The target is a DUF721 domain-containing protein from Betaproteobacteria, or possibly one domain of it. Its binding site consists mostly of helical surface, with a short loop, and mixes hydrophobic side chains with polar and positively charged ones.

Target sequence: MRGKTQSVTQIIDGATSLSQLQALARDGQNRLQAILPLLPVSMRSLVQSGGVEGDAWCILVPNSAMAAKLRQFLPSLCAHLRTKGWNVQTITVKVINS

Starting antibody Fv: VH: QVQLKESGPGLVQPSQTLSLTCTVSGFSLTIHSVNWVRQATGRGLEWMGGVYPDGDTDYNSALKSRLTITRDTSKSQVFLKMHSLQSEDTATYYCARLALLLAPLYLGIAAWGQGTTVTVSS VL: DIQMTQSPASLSASLGETVTIECRASEDIDGDLAWYQQKPGKSPQLLIYNADNLDTGVPSRFSGSGSGTQYSLKINSLQSEDVASYFCQHLGAYPWTFGGGTKLELK

This is the structural model for those sequences.
């Protein structure tokens, strides 16, 4: 009965989307761990991974001063991650506190 | 070798718009930010603003309402436009690149242009 | 904005003396501080980054120290080529402000 199988596949696609979101979150954390040694010690506990979307990655910081600092180095951070095997073309920085 | 050179008019009248060009060589504008700093005679240095590798900008809030920084990455040029000039804008204008070191990240303005002096007659 | 208060504004010293220039930030800048030397008619040149790291080629008689809001530049055994103006700068939250400068002259 192929019609029921196709319906189960469509439901599995919804569950696959959840598994894909969890895998992207782990990937973001792994990228963060790879760049932590490059950061000043004072920043390491404050910087968080945001979303991974295609070849882009978002980094979250608590204030605009850290954002300004990191934005100077984004091309260098991308290059570092590419030497580690990630396909990262862009990194964006967002402030998560106001 | 890293070089930056400012060019533009030396004399400008009050209320006019200043247009300066920073021509860079030895590095890519898509990898390194460029900042503008000015120094009035007998006054300190003032950071004006900068353009990031991604083309976004930040400005000194005191100047933001009249200052625009743009770039042309294919020509290795950064532009400064500032309107509503007054005598207080008489200064030497520098473009500069940050020193960028990894592990850990360090900031400092290591490469400076020679500067261009702008006089606003009053 | 973070204000940088630099002292003294001018300083006269003899060759071989040790001089100290002070820089105070209006709020904690977590060591994000640079020092610059500017000789007459020249662009500023980076001496020290991150409060206490000498830039490449800077003589070891220069040193930086401090944390929080209080920072110092020290020149041991003053040489004639050290006659210049000196500026501190924070690189924390925008805008990146400079101290008012210290003009160093020989007696």
């Amino acid at each position: 009965m192929r019609g029921k199988t196709q319906s189960v596949t469509q439901i599995i696609d919804g569950a696959t989307s959840l598994s894909q979101l969890q895998a992207l979150a782990r990937d973001g954390q792994n990228r963060l761990q790879a760049i932590l040694p490059l950061l000043p010690v004072s920043m390491r506990s404050l910087v968080q991974s945001g979303g991974v979307e295609g070849d882009a990655w978002c980094i979250l910081v608590p204030n605009s001063a850290m954002a300004a600092k990191l934005r100077q180095f984004l091309p260098s951070l991308c290059a570092h991650l590419r030497t580690k095997g990630w396909n990262v073309q862009t990194i964006t920085v967002k402030v998560i506190n106001s | 070798q890293v070089q930056l050179k400012e060019s533009g008019p030396g004399l400008v009248q009050p209320s006019q718009t200043l247009s300066l060009t920073c021509t860079v060589s030895g590095f890519s504008l898509t990898i390194h930010s460029v900042n503008w700093v000015r120094q009035a005679t007998g006054r300190g240095l003032e950071w004006m603003g900068g353009v990031y590798p991604d083309g976004d900008t930040d400005y000194n809030s005191a100047l933001k309402s009249r200052l625009t920084i743009t770039r042309d990455t294919s020509k290795s040029q950064v532009f400064l436009k500032m309107h509503s000039l007054q005598s207080e804008d008489t200064a030497t204008y520098y473009c500069a690149r940050l020193a960028l070191l990894l592990a850990p990240l360090y900031l400092g303005i290591a490469a400076w242009g020679q500067g261009t002096t702008v006089t606003v007659s009053s | 904005d973070i204000q940088m208060t630099q002292s003294p504004a001018s300083l006269s010293a003899s060759l071989g003396e040790t001089v100290t220039i002070e820089c105070r930030a209006s709020e904690d800048i977590d060591g994000d501080l640079a020092w610059y030397q500017q000789k007459p008619g020249k662009s500023p040149q980076l001496l020290i980054y991150n409060a206490d790291n000498l830039d490449t080629g800077v003589p070891s008689r220069f040193s930086g120290s401090g944390s929080g809001t209080q920072y110092s530049l020290k020149i041991n055994s003053l040489q004639s080529e050290d006659v210049a103006s000196y500026f501190c700068q924070h690189l924390g939250a925008y805008p990146w402000t400079f101290g008012g400068g210290t003009k160093l002259e020989l007696k």

Residues are numbered sequentially along each chain. Nothing here is measured: every structure and outcome is a computed prediction.

## Round 1

With heavy-chain Ile31Glu+Leu105Gly, affinity for the target will probably fall sharply. In the starting design, Leu105 in CDR-H3 lies against target Leu39, Pro40 and Phe73, and its backbone hydrogen-bonds to target Leu38. Ile31 in CDR-H1 only grazes target Gln72 and Pro75. The variant yields no reliable structure. Lost hydrophobic contact is a plausible cause, but the two mutations cannot be separated.

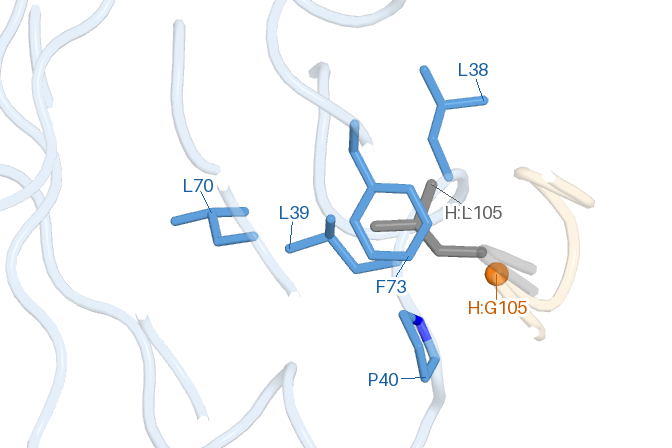
Heavy-chain Leu105Gly, with the old residue in gray, the new in orange, and target Leu38, Leu39, Pro40, Leu70 and Phe73 in blue. In every panel, a dashed line is a polar contact in that particular model; only those that persist from model to model count as bonds in the text.

## Round 2

The heavy-chain Ile31Glu+Leu98Ile variant loses predicted affinity. It puts a charge at the edge of the interface, near target Pro75, and reshapes a CDR-H3 side chain that rests on target Gln72. Its binding geometry is uncertain, so neither mutation can be singled out.

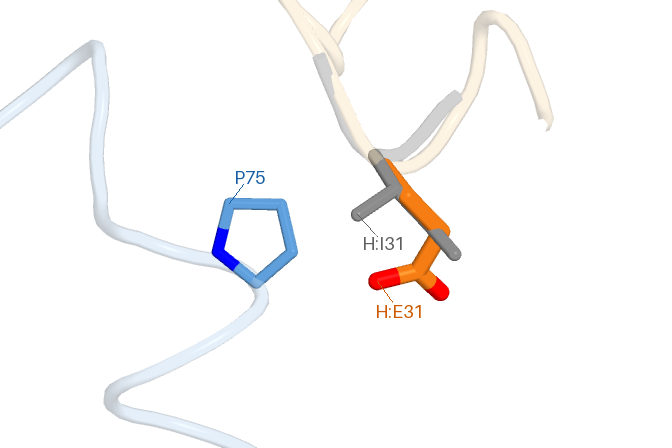
Heavy-chain Ile31Glu beside target Pro75.

## Round 3

Prediction places heavy-chain Pro104Ser far below the current lead, still the starting design. This CDR-H3 proline sits against target Pro40. Serine is more polar and flexible, which may unsettle this version of the loop, although there is no dependable model to confirm it.

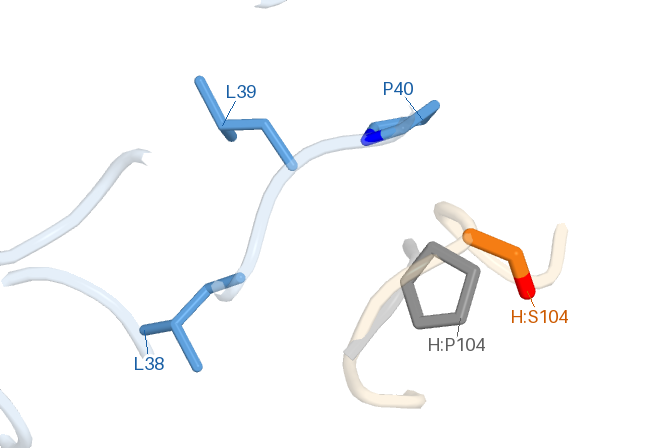
Heavy-chain Pro104Ser with target Leu38, Leu39 and Pro40.

## Round 4

Given heavy-chain Leu101Arg + light-chain Ala93Asp, the antibody will likely bind better, and this variant becomes the current lead. In CDR-L3, Asp93 settles against target Ala65, which the smaller alanine hardly reaches. In CDR-H3, Arg101 only brushes target Phe73, as leucine does, while heavy-chain Ala103 loosens from target Leu38. The closer fit at Ala65 may help, but the gain belongs to the pair.

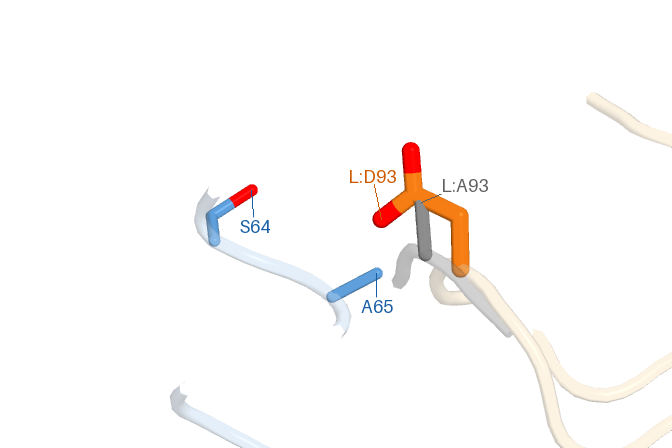
Light-chain Ala93Asp with target Ser64 and Ala65.

## Round 5

The predicted outcome of light-chain Asp32Glu+Gly92His is a gain in binding, and both mutations carry forward. Glu32 in CDR-L1 keeps the salt bridge to target Lys69, and its longer side chain also lies against that lysine. In CDR-L3, Gly92 has only slight contact with target Ala65, whereas His92 makes a backbone hydrogen bond to Lys69. Fuller engagement of the lysine seems to outweigh the loss of packing between heavy-chain Leu105 and target Leu38.

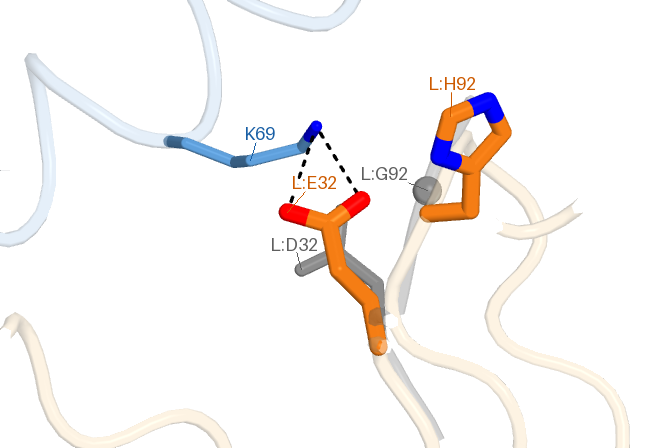
Light-chain Asp32Glu+Gly92His around target Lys69.

## Round 6

Heavy-chain Ile31Glu+Leu105Gly, retried on the current lead, is likely a major setback. Here Ile31 rests on target Pro75 and Leu105 on target Phe73, so both mutations take away a hydrophobic side chain that meets the target. As in round 1, the complex cannot be modelled with confidence.

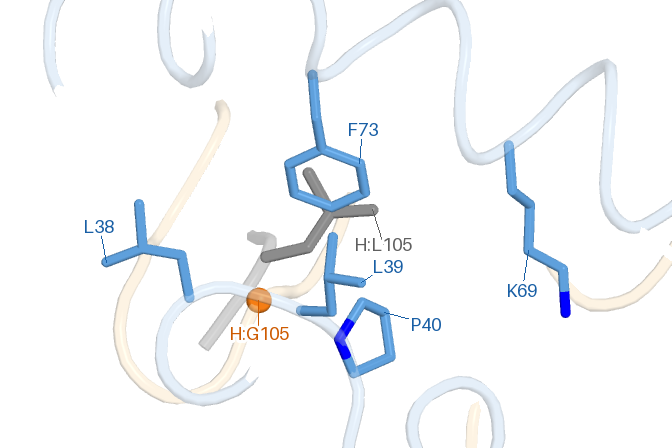
Heavy-chain Leu105Gly with target Leu38, Pro40, Lys69 and Phe73.

## Round 7

With heavy-chain Leu98Ile+Leu105Gly, affinity will probably drop steeply. Gly105 keeps the backbone hydrogen bond to target Leu38 and adds one to Leu39, but gives up contact with Phe73. Ile98 draws back from target Gln72. Elsewhere, heavy-chain Asp54 gains contact with target Arg71, and light-chain Asp30 loses its hydrogen bond to target Ser42. Extra backbone bonding appears to be a poor substitute for hydrophobic packing here.

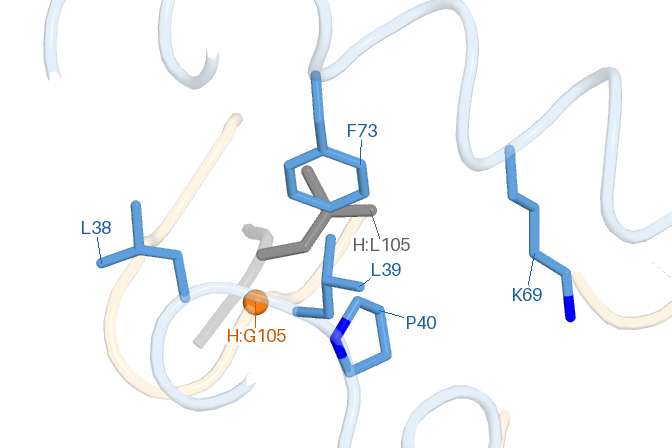
Heavy-chain Leu105Gly with target Leu38, Leu39 and Phe73.

## Round 8

The heavy-chain Leu105Gln + light-chain Leu91Ile variant is predicted to lose much of its affinity. Glutamine retains bulk but puts a polar amide where leucine meets target Phe73, which may suit the aromatic surface poorly. Leu91 in CDR-L3 only skims target Lys69. No trustworthy structure emerges, and either mutation could contribute.

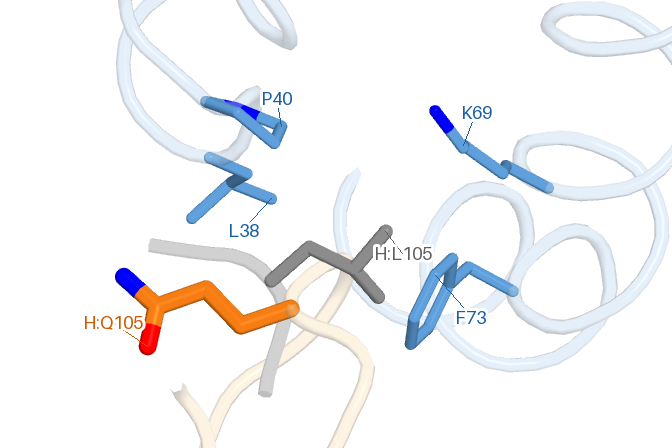
Heavy-chain Leu105Gln with target Leu38, Pro40, Lys69 and Phe73.

## Round 9

Modelling places heavy-chain Ala103Val+Pro104Ser above the current lead, which it replaces. Both original residues have only glancing contacts around target Pro37 and Leu38. Val103 stays peripheral, but Ser104 takes over the backbone hydrogen bond to Leu38 from heavy-chain Leu105. That leucine now reaches target Met43, and heavy-chain Leu102 reaches target Leu77. Target Lys69 loses its packing with light-chain Glu32 and its hydrogen bond with light-chain His92.

CDR-H3 seems to reseat against the hydrophobic surface. Since Pro104Ser alone fares badly in round 3, its effect probably depends on Val103 or on the mutations adopted in between.

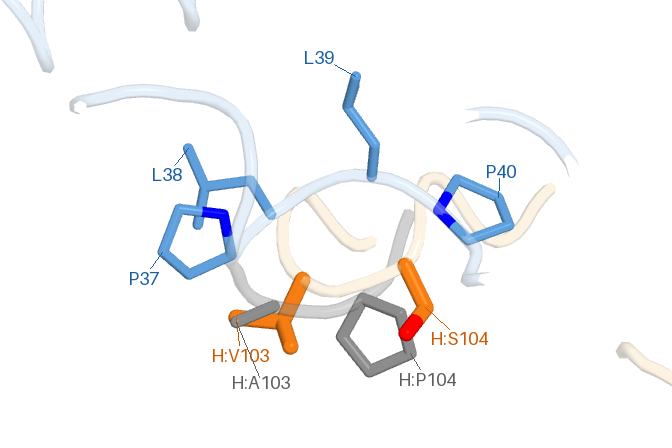
Heavy-chain Ala103Val+Pro104Ser along target Pro37, Leu38, Leu39 and Pro40.

## Round 10

The expected outcome of heavy-chain Leu98Ile+Leu100Ala is a loss of binding. Both CDR-H3 leucines lean on target Gln72 in the current lead. Ile98 scarcely reaches it, and the short Ala100 keeps only its contact with target Phe73. Thinner packing around Gln72 may explain the loss.

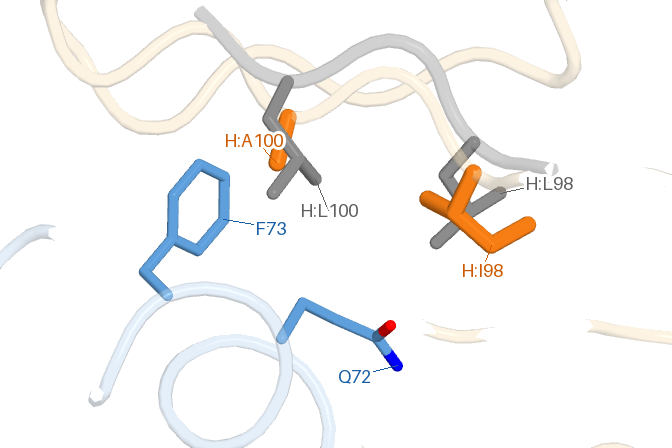
Heavy-chain Leu98Ile+Leu100Ala with target Gln72 and Phe73.

## Round 11

Heavy-chain Leu105Gly+Leu107Ile is likely a severe setback. By now Leu105 nestles among target Leu39, Pro40, Met43, Lys69 and Phe73, while Leu107, also in CDR-H3, covers target Gln72 and Phe73. Glycine would vacate the first site, and isoleucine would change the shape presented to the second. Both effects are inferred, as the variant has no reliable bound structure.

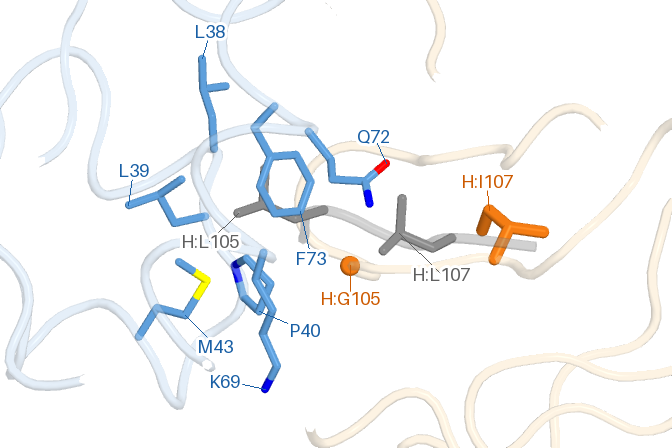
Heavy-chain Leu105Gly+Leu107Ile with target Leu39, Pro40, Met43, Lys69, Gln72 and Phe73.

## Round 12

With heavy-chain Leu98Ile alone, affinity will probably increase, and the mutation is kept. Isoleucine makes less contact with target Gln72 than leucine does, so the benefit looks indirect. Heavy-chain Ala99 replaces Leu100 against target Phe73, and heavy-chain Leu105 extends to target Leu70. Branching closer to the backbone may nudge the loop into a better fit. Round 10 starts from the same lead and differs only by Leu100Ala, which points to the alanine as the liability there.

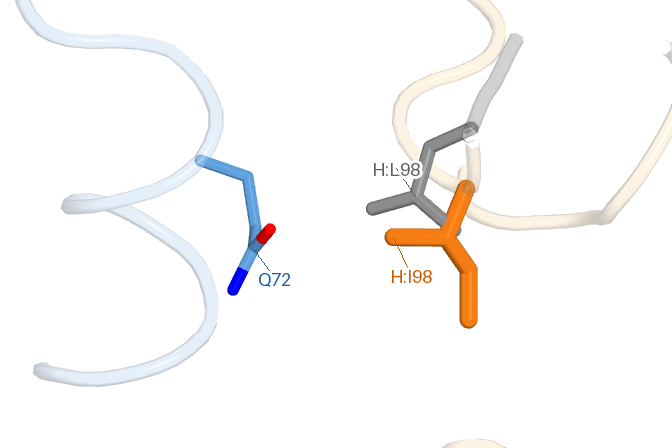
Heavy-chain Leu98Ile beside target Gln72.

## Round 13

The heavy-chain Asp56Gln + light-chain Asp93Val variant suffers a large loss of predicted affinity. Asp56 in CDR-H2 lies against target Arg71 and forms a salt bridge with it. Neutral glutamine barely reaches the arginine, and the salt bridge from heavy-chain Asp54 disappears too. Val93 preserves the contact with target Ala65. The lost charge pairing is the likelier cause, though the two mutations are not tested apart.

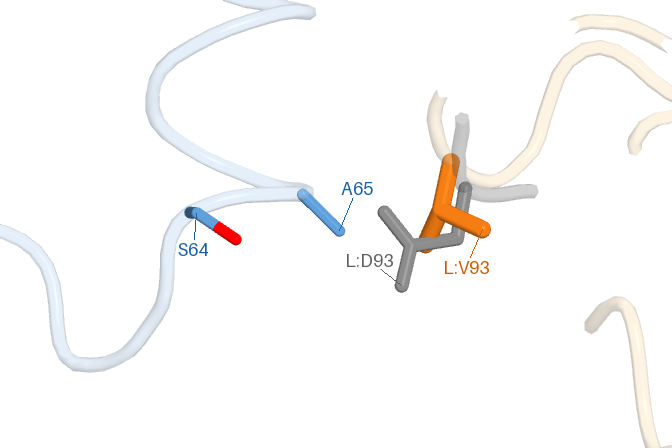
Light-chain Asp93Val with target Ser64 and Ala65.

## Round 14

Prediction puts heavy-chain Leu100Thr+Leu107Phe far below the current lead. Thr100 moves into closer contact with target Phe73, while Phe107 keeps Phe73 but loses target Gln72. Heavy-chain Ala99 and Leu102 both come away from Phe73, and Leu102 also leaves target Leu38. Light-chain His92 regains its hydrogen bond to target Lys69, but this apparently cannot offset the disturbed CDR-H3 packing.

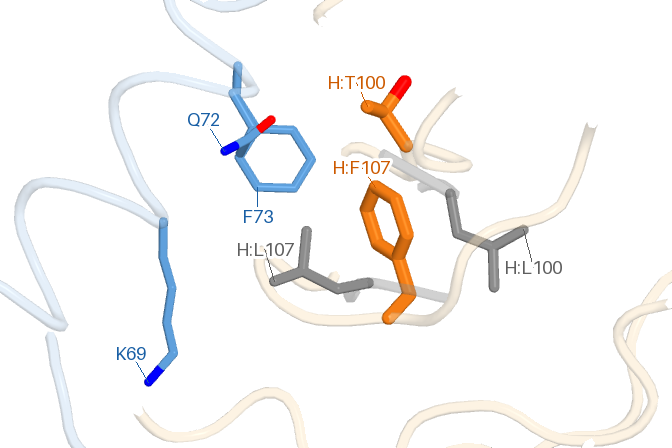
Heavy-chain Leu100Thr+Leu107Phe with target Lys69, Gln72 and Phe73.

## Round 15

Given heavy-chain Tyr52Trp+Arg101Ile, the antibody will likely bind far worse. Tyr52 in CDR-H2 lies across target Arg71 and Gln72, whereas Arg101 only grazes target Phe73. The larger tryptophan may crowd its site, but without a credible model, the loss of arginine cannot be excluded as a cause.

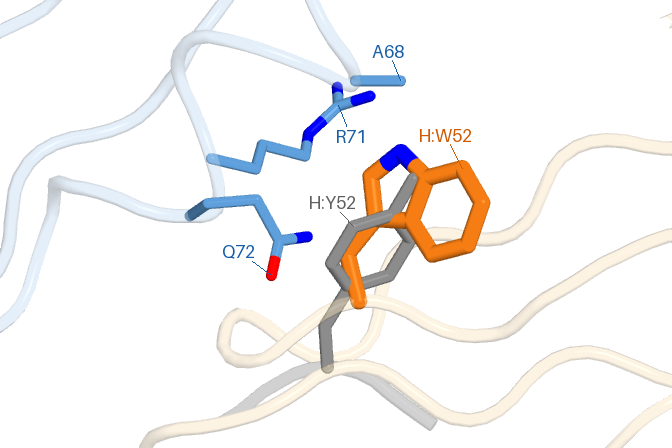
Heavy-chain Tyr52Trp with target Ala68, Arg71 and Gln72.

## The resulting design

The round 12 design is the best overall, with a confidently modelled interface and far better predicted binding than the start. It carries heavy-chain Leu98Ile+Leu101Arg+Ala103Val+Pro104Ser and light-chain Asp32Glu+Gly92His+Ala93Asp.

Final sequence: VH: QVQLKESGPGLVQPSQTLSLTCTVSGFSLTIHSVNWVRQATGRGLEWMGGVYPDGDTDYNSALKSRLTITRDTSKSQVFLKMHSLQSEDTATYYCARIALRLVSLYLGIAAWGQGTTVTVSS VL: DIQMTQSPASLSASLGETVTIECRASEDIDGELAWYQQKPGKSPQLLIYNADNLDTGVPSRFSGSGSGTQYSLKINSLQSEDVASYFCQHLHDYPWTFGGGTKLELK

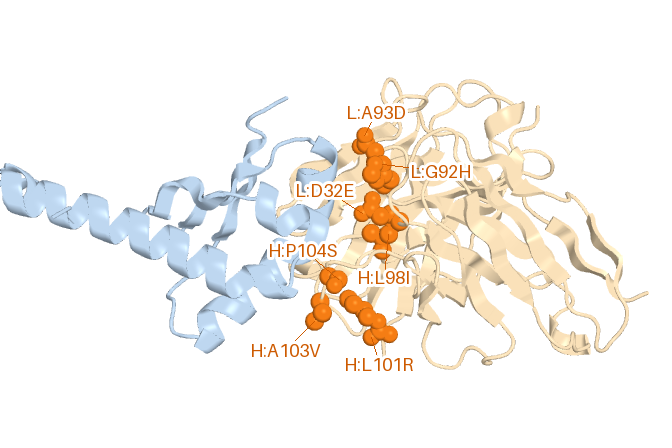
The final complex, with the target in pale blue, the antibody in pale orange and the mutated side chains as orange spheres.

## What the target wants

The predictions favor a hydrophobic CDR-H3 centred on target Phe73. Heavy-chain Leu105 fills the patch that includes target Leu39, Pro40, Met43 and Leu70, flanked by heavy-chain Ala99, Leu102 and Leu107. A backbone hydrogen bond ties the loop to target Leu38. Heavy-chain Ile98 and the Val103 and Ser104 pair seem to adjust this fit, in ways that may depend on the surrounding sequence.

They also favor acidic partners for the target's positive charges: heavy-chain Asp54 and Asp56 for Arg71, and light-chain Glu32 for Lys69. Target Gln72 takes hydrogen bonds from heavy-chain Ser33 and light-chain Tyr94, neither of them varied here, and rests against heavy-chain Tyr52.

The predictions argue against glycine or glutamine at heavy-chain position 105, alanine at 100, a neutral residue at 56, and larger aromatics at 52 or 107. Most of these warnings come from paired mutations, so the blame on any single residue remains an inference.